# Substitutions in a minibinder against a response regulator receiver domain

The target is a response regulator receiver domain-containing protein from Ekhidna.

Target sequence: MLIDDDDIVNSINSVIIKHAKFADEVDTINNVPNALEFLNEAKSKGNSPDVIFLDLNMPGLDGWDFMDEYEKLEIKESSKVVMLTSSISSKDEERAASSNYITAFISKPLSPELLESIYESHLA

Starting binder sequence: SFLKAAIEIIAALLKRNPRDREFLREMIEDIKEIIREREESGDDDEDNTQVIKSLEEFVEELEELLAA

Backbone model:
């Protein structure tokens, strides 16, 4: 699952994920409310995503707003959350490191090397 | 910078596994649709024009990767 307000970013990262054979299907969502609705529907169908790639910087509700709501869900441990940012700040990095629900905090775009590392460290 | 970084990653991917050209074609089609949507919006301000130009350059680079 990709959560990013930029359709270009979602398209490019989706191709990289599929190429690396990290996932066969990639769902893209471009705002926080729709992402939360998608997760609630997926939970009711038993089809929660294995990995959520979450853009930090989105207009309106941002990646931290998503995390505040995600941590309240019963499924909060069902998916690995990987935060993406175009620019890593030490404040955001420290906040991500202190969270029990954020698996990784990385810069975009995704790369096959990053996906392989995530897979080996957290999914294998 | 995002688009430039993406080109370098995609070029490296194709060198490792040329079979992945189909995924690259899918991305080209998606980006072309985004360009068409921005052109059809009727929004001709400077920001939209610059975004369209950047995306057109990105598509040209991807098509060169497919041809190589």
């Amino acid at each position: 699952m990709l959560i990013d307000d930029d359709d270009i970013v979602n398209s490019i990262n989706s191709v990289i994920i599929k190429h690396a054979k990290f996932a066969d299907e990639v769902d893209t969502i471009n705002n926080v409310p729709n992402a939360l609705e998608f997760l609630n529907e997926a939970k009711s169908k038993g089809n929660s995503p294995d990995v959520i790639f979450l853009d930090l910087n989105m207009p309106g509700l941002d990646g931290w707003d998503f995390m505040d709501e995600y941590e309240k869900l019963e499924i909060k441990e069902s998916s690995k959350v990987v935060m993406l940012t175009s620019s890593i700040s030490s404040k955001d990095e420290e906040r991500a490191a202190s969270s029990n629900y954020i698996t990784a905090f990385i810069s975009k775009p995704l790369s096959p090397e990053l996906l392989e590392s995530i897979y080996e460290s957290h999914l294998a | 910078s995002f688009l430039k970084a993406a080109i370098e990653i995609i070029a490296a991917l194709l060198k490792r596994n040329p079979r992945d050209r189909e995924f690259l074609r899918e991305m080209i089609e998606d980006i072309k649709e985004i360009i068409r949507e921005r052109e059809e919006s009727g929004d001709d301000d400077e920001d939209n024009t610059q975004v369209i130009k950047s995306l057109e350059e990105f598509v040209e680079e991807l098509e060169e990767l497919l041809a190589a």

All structures here are computer models, and the binding effects estimated from them have not been tested by experiment.

## 1. F2->A and L55->F

With F2->A and L55->F in the binder, predicted binding is reduced. In the starting design, F2 on helix 1 rests against target V9, I12, K108 and P109, while L55 on helix 3 meets target I8. The mutant cannot be placed reliably on the target. Alanine may leave a largely nonpolar patch uncovered, or the ring at 55 may crowd I8, but the two effects are not separated.

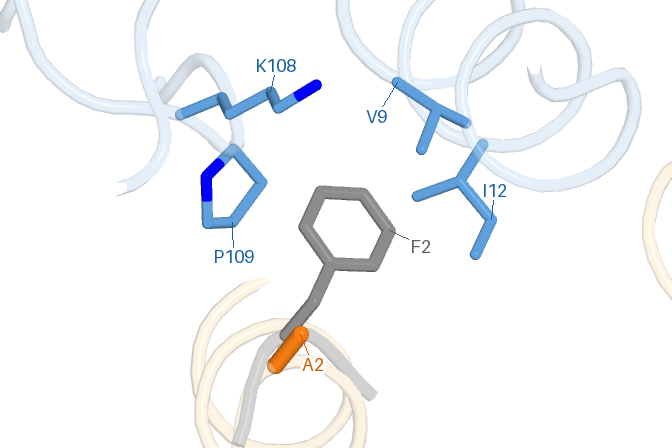
F2->A, laid onto the earlier design's pose, near target V9, I12, K108 and P109, with the old side chain gray, the new one orange and target residues blue. Here and below, any dashes link polar atoms that lie close in one sampled model; the discussion ignores those that don't recur across predictions.

## 2. I9->L, L13->M and E39->K

Substituting I9->L, L13->M and E39->K leaves predicted binding essentially unchanged. On helix 1, position 9 keeps target S111 and trades P109 for I16, while position 13 keeps target H19 and releases P112. Position 39 makes no lasting contact with either charge. Exchanging similar hydrophobic side chains seems only to redistribute contacts, and the starting design is retained.

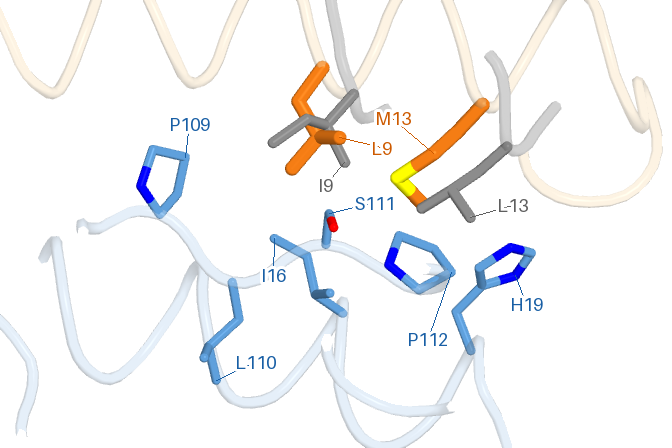
I9->L and L13->M with target I16, H19 and P109 to P112.

## 3. F2->H, L13->R and E26->P

The combination F2->H, L13->R and E26->P is predicted to destabilize the complex. No dependable binding mode emerges, and each substitution is a plausible cause. Histidine is more polar than the ring that covered target V9 and I12, arginine brings a charge where leucine met target H19 and P112, and proline could distort helix 2.

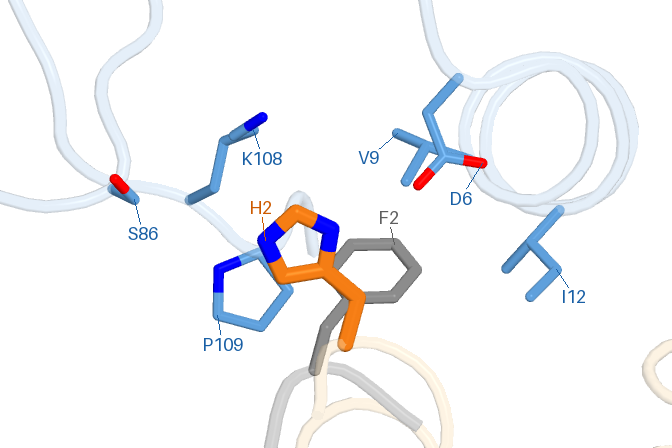
F2->H with target residues including V9, I12, K108 and P109.

## 4. I7->L

Predicted binding is improved by I7->L alone, making this the best design so far. Neither side chain at this helix 1 position holds a contact with the target. Elsewhere, binder R16 gains target P112 and a salt bridge to E116, and binder F23 reaches target V15. The effect appears indirect, perhaps because leucine suits a helix better or adjusts the binder's internal packing.

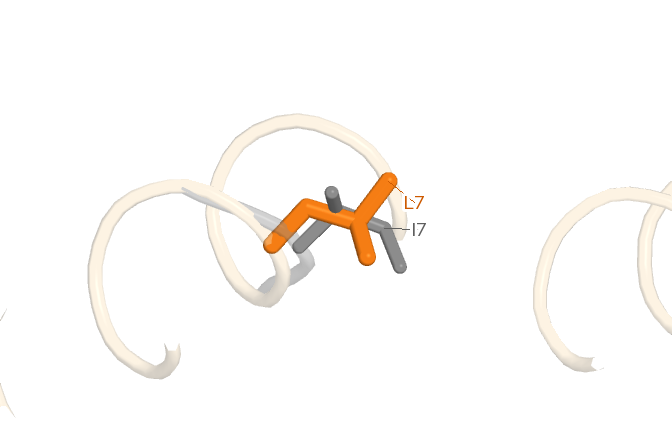
I7->L, with no target residue near enough to be drawn.

## 5. I9->L, E26->D and R38->L

For the mutant carrying I9->L, E26->D and R38->L, predicted binding is sharply reduced. Its placement is too uncertain to assign contacts. Beforehand, binder I9 meets target P109 and S111, E26 lies against target V15 and pairs with K18, and R38 only grazes target I8. Since I9->L was tolerated in mutant 2, suspicion falls on helix 2, where the shorter aspartate might fail to reach K18.

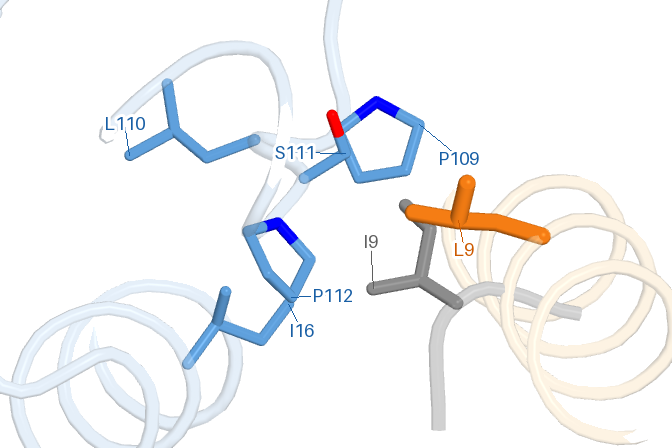
I9->L with target I16 and P109 to P112.

## 6. A6->V and F23->M

Together, A6->V and F23->M are predicted to stabilize the complex, and both are carried forward. Alanine 6 scarcely reaches target I12 and P109, whereas valine sits against both, plausibly filling a nonpolar gap. Methionine 23 keeps target H19 but gives up V15. Binder L3, M27 and D30 gain target I8, H19 and V15, respectively, while binder L13 loses H19 and R16 loses P112 and E116. With so much rearrangement, neither substitution can take sole credit.

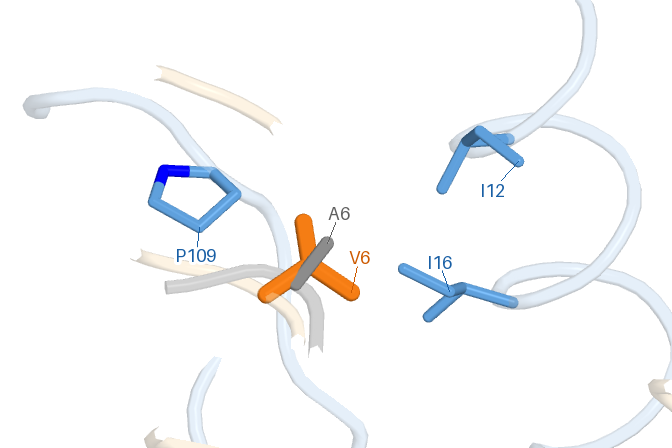
A6->V with target I12, I16 and P109.

## 7. M27->F

M27->F on helix 2 reduces predicted binding. The ring keeps methionine's contacts with target V15 and H19 and adds I16. However, binder M23, I31 and L55 lose target H19, V15 and I12, respectively. A rigid, bulky side chain apparently gains its own contact at its neighbors' expense, so methionine stays.

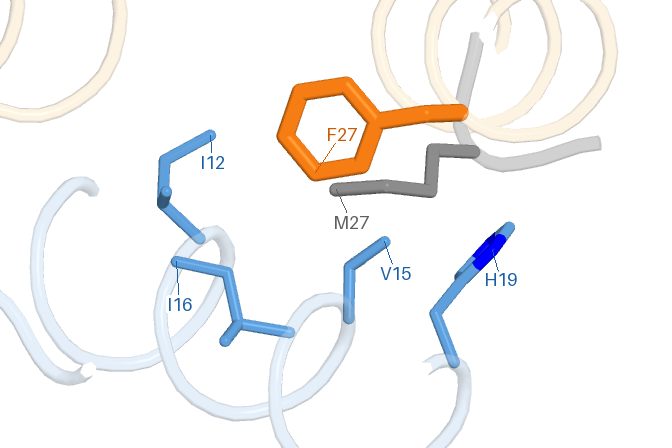
M27->F with target I12, V15, I16 and H19.

## 8. L13->M, D47->Y and V51->I

Introducing L13->M, D47->Y and V51->I improves predicted binding and gives the best design so far. On helix 3, D47 has no stable partner, whereas tyrosine lies against target D7 and hydrogen bonds to it. Removing a negative charge near this acidic residue may also help. Positions 13 and 51 keep target P112 and I8, respectively. Tyrosine is the likeliest contributor, although it is not tested alone.

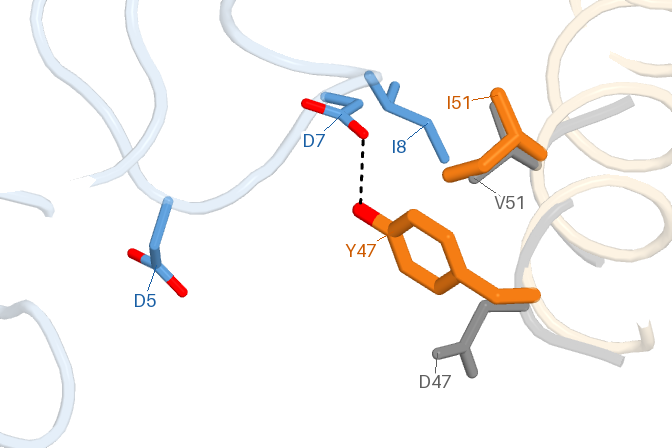
V51->I and D47->Y with target D5, D7 and I8.

## 9. F2->M, A5->S and E26->R

F2->M, A5->S and E26->R are predicted to destabilize the complex strongly. Methionine 2 touches target K108 and P109 but lacks phenylalanine's hold on V9 and I12. Binder V6 and I31 also lose I12, while S54 and L55 pick up target I8 and S11. Serine 5 still meets target P109, and position 26 remains only marginally near target H19. Poorer coverage of I12 is a reasonable explanation, though the substitutions act together.

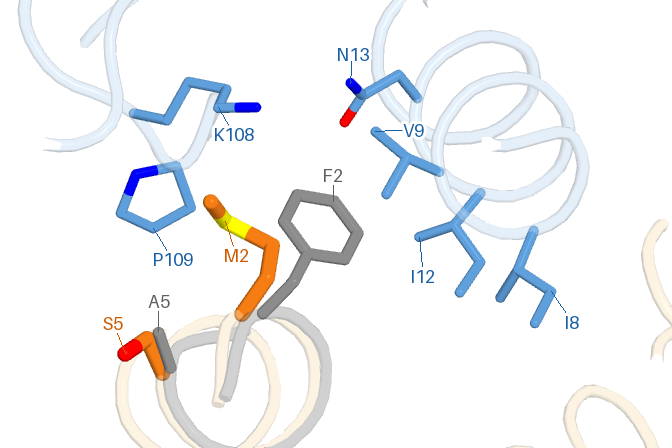
F2->M and A5->S with target residues including V9, I12, K108 and P109.

## 10. S54->T

With S54->T on helix 3, predicted binding is about the same. Threonine's extra methyl group turns a glancing contact with target I8 into a firmer one, and binder L55 also reaches I8. Binder L3 and I51 already cover that residue, which may limit the benefit. Serine is kept.

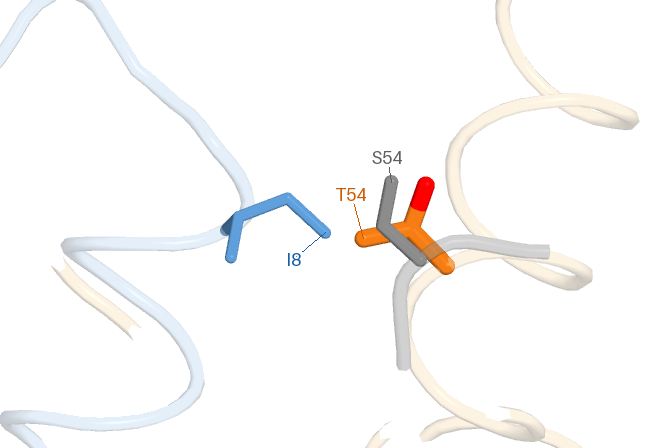
S54->T beside target I8.

## 11. D20->N

D20->N has no appreciable effect on predicted binding and is not adopted. This helix 2 residue hydrogen bonds to target H19 in the starting design, but has no persistent partner in the best design so far. Asparagine finds none either, so the charge here seems to matter little.

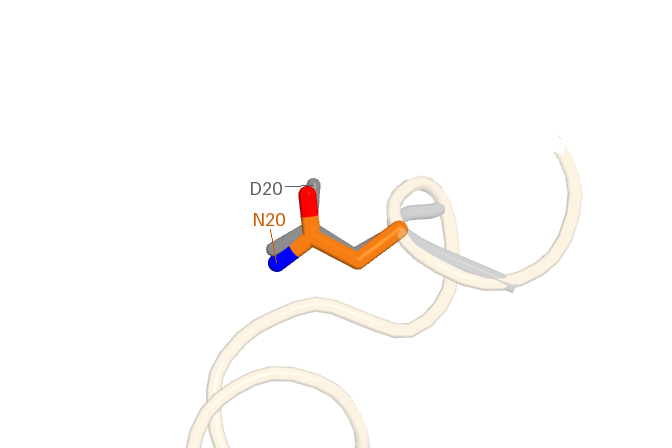
D20->N, with no target residue within drawing range.

## 12. E26->G, R38->F and I51->T

Predicted binding is effectively unchanged by E26->G, R38->F and I51->T. Binder R38 by now forms a salt bridge with target D7, whereas phenylalanine only brushes D7 and S11. Threonine 51 keeps target I8, and position 26 stays at the fringe of target H19. The salt bridge may be dispensable, or its loss may be offset. None of these substitutions is carried forward from this mutant.

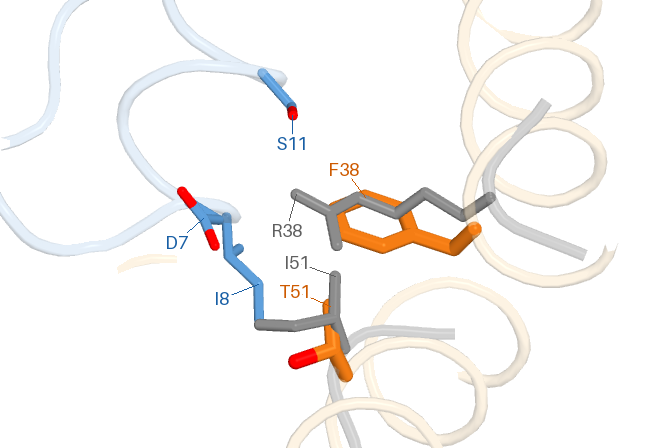
I51->T and R38->F with target D7, I8 and S11.

## 13. F2->D

On its own, F2->D is predicted to destabilize the complex. Aspartate forms a salt bridge with target K108 but abandons V9, I12 and P109. Binder V6 and I31 again lose I12, as I51 and S54 gain target D7 and I8. An exposed ion pair appears a poor exchange for buried nonpolar surface, a reading consistent with the reduced predicted binding of the mutants carrying alanine, histidine or methionine here.

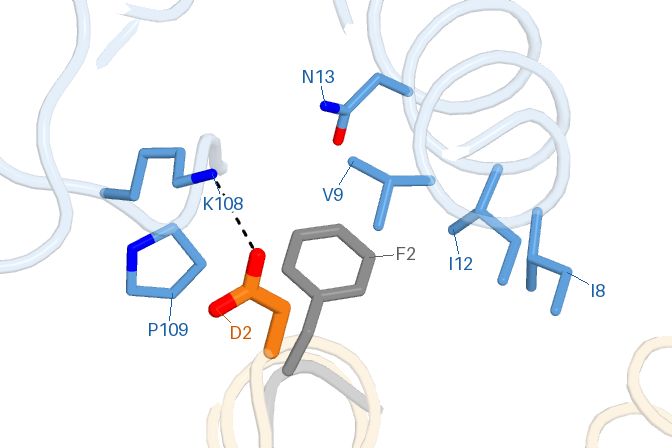
F2->D with target residues including V9, I12, K108 and P109.

## 14. A5->D, I9->L and E26->G

Combining A5->D, I9->L and E26->G improves predicted binding, and this mutant becomes the best design so far. Aspartate 5 keeps target P109, while leucine 9 releases it and retains S111. The backbone of glycine 26 hydrogen bonds to target H19, which binder D30 now also contacts. Removing the side chain may let helix 2 approach more closely. Yet glycine made no such bond in mutant 12, and I9->L has appeared before without a gain, so the benefit may depend on A5->D or on the combination.

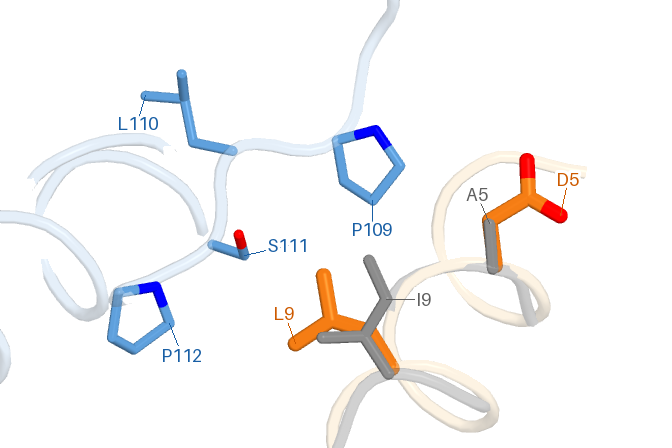
I9->L and A5->D with target P109, L110, S111 and P112.

## 15. L3->V and A12->G

After L3->V and A12->G on helix 1, predicted binding remains comparable. The shorter valine only skims target I8 and I12, where leucine sat against I8, and binder position 12 stays out of steady contact. Binder F2, I51 and S54 gain target N13, D7 and I8, respectively, while I31 and L55 lose target I12. These shifts may cancel, and the mutant is set aside.

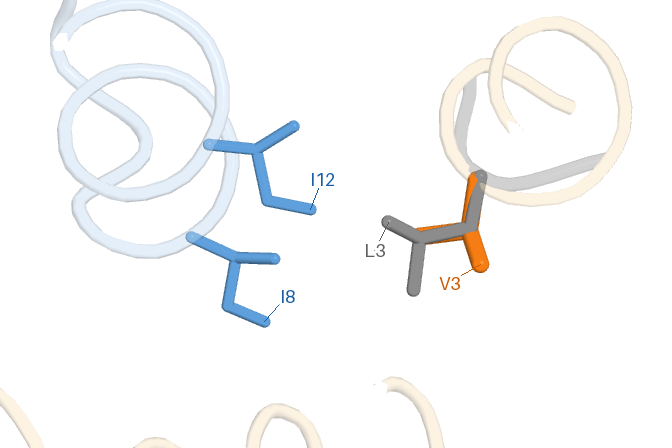
L3->V with target I8 and I12.

## 16. S54->K

S54->K likewise leaves predicted binding unchanged. Lysine lies against target I8, presumably through its aliphatic stem, where serine hardly reaches. As with threonine, added contact from this position brings no evident gain, and serine remains.

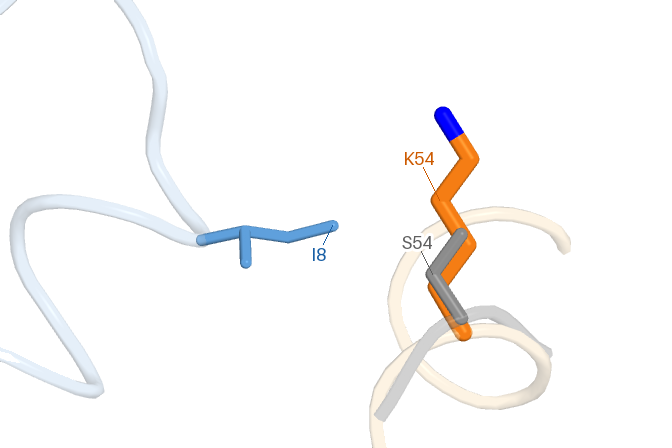
S54->K next to target I8.

## The best design and what the target favors

Mutant 14 is the best design overall, with a confidently modeled interface and predicted binding greatly improved over the start. It carries A5->D, A6->V, I7->L, I9->L, L13->M, F23->M, E26->G, D47->Y and V51->I.

Final binder sequence: SFLKDVLELIAAMLKRNPRDREMLRGMIEDIKEIIREREESGDDDEYNTQIIKSLEEFVEELEELLAA

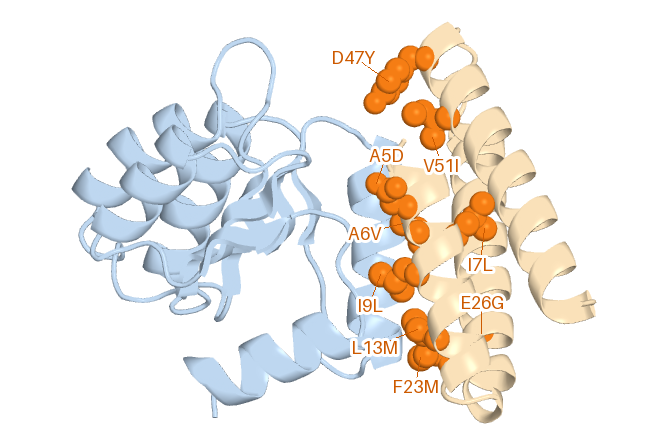
The final complex, with the target pale blue, the binder pale orange and side chains that differ from the start shown as orange spheres.

The predictions favor hydrophobic coverage of target I8, V9, I12 and V15 and the nearby P109. Phenylalanine at binder position 2 is the best-supported requirement, bridging the target's helix and loop. Binder V6, I31, L55 and F58 join it around I12, while L3 and I51 cover I8. Flexible methionine suits position 27, against target V15 and H19, and leucine is favored at position 7 despite lying outside the interface.

Around this center, binder L9 and M13 meet target S111 and P112. The favored design also pairs binder Y47 and R38 with target D7, R16 with target E113, and D30 and the G26 backbone with target H19, although the individual value of these polar contacts is not established.

The predictions argue against replacing F2 with a smaller or polar residue, even to gain a salt bridge, and against a bulky ring at position 27. Proline, aspartate and arginine at position 26 warrant caution, though each appears only alongside other substitutions. Removing the charge at position 20 or adding contact from position 54 offers little.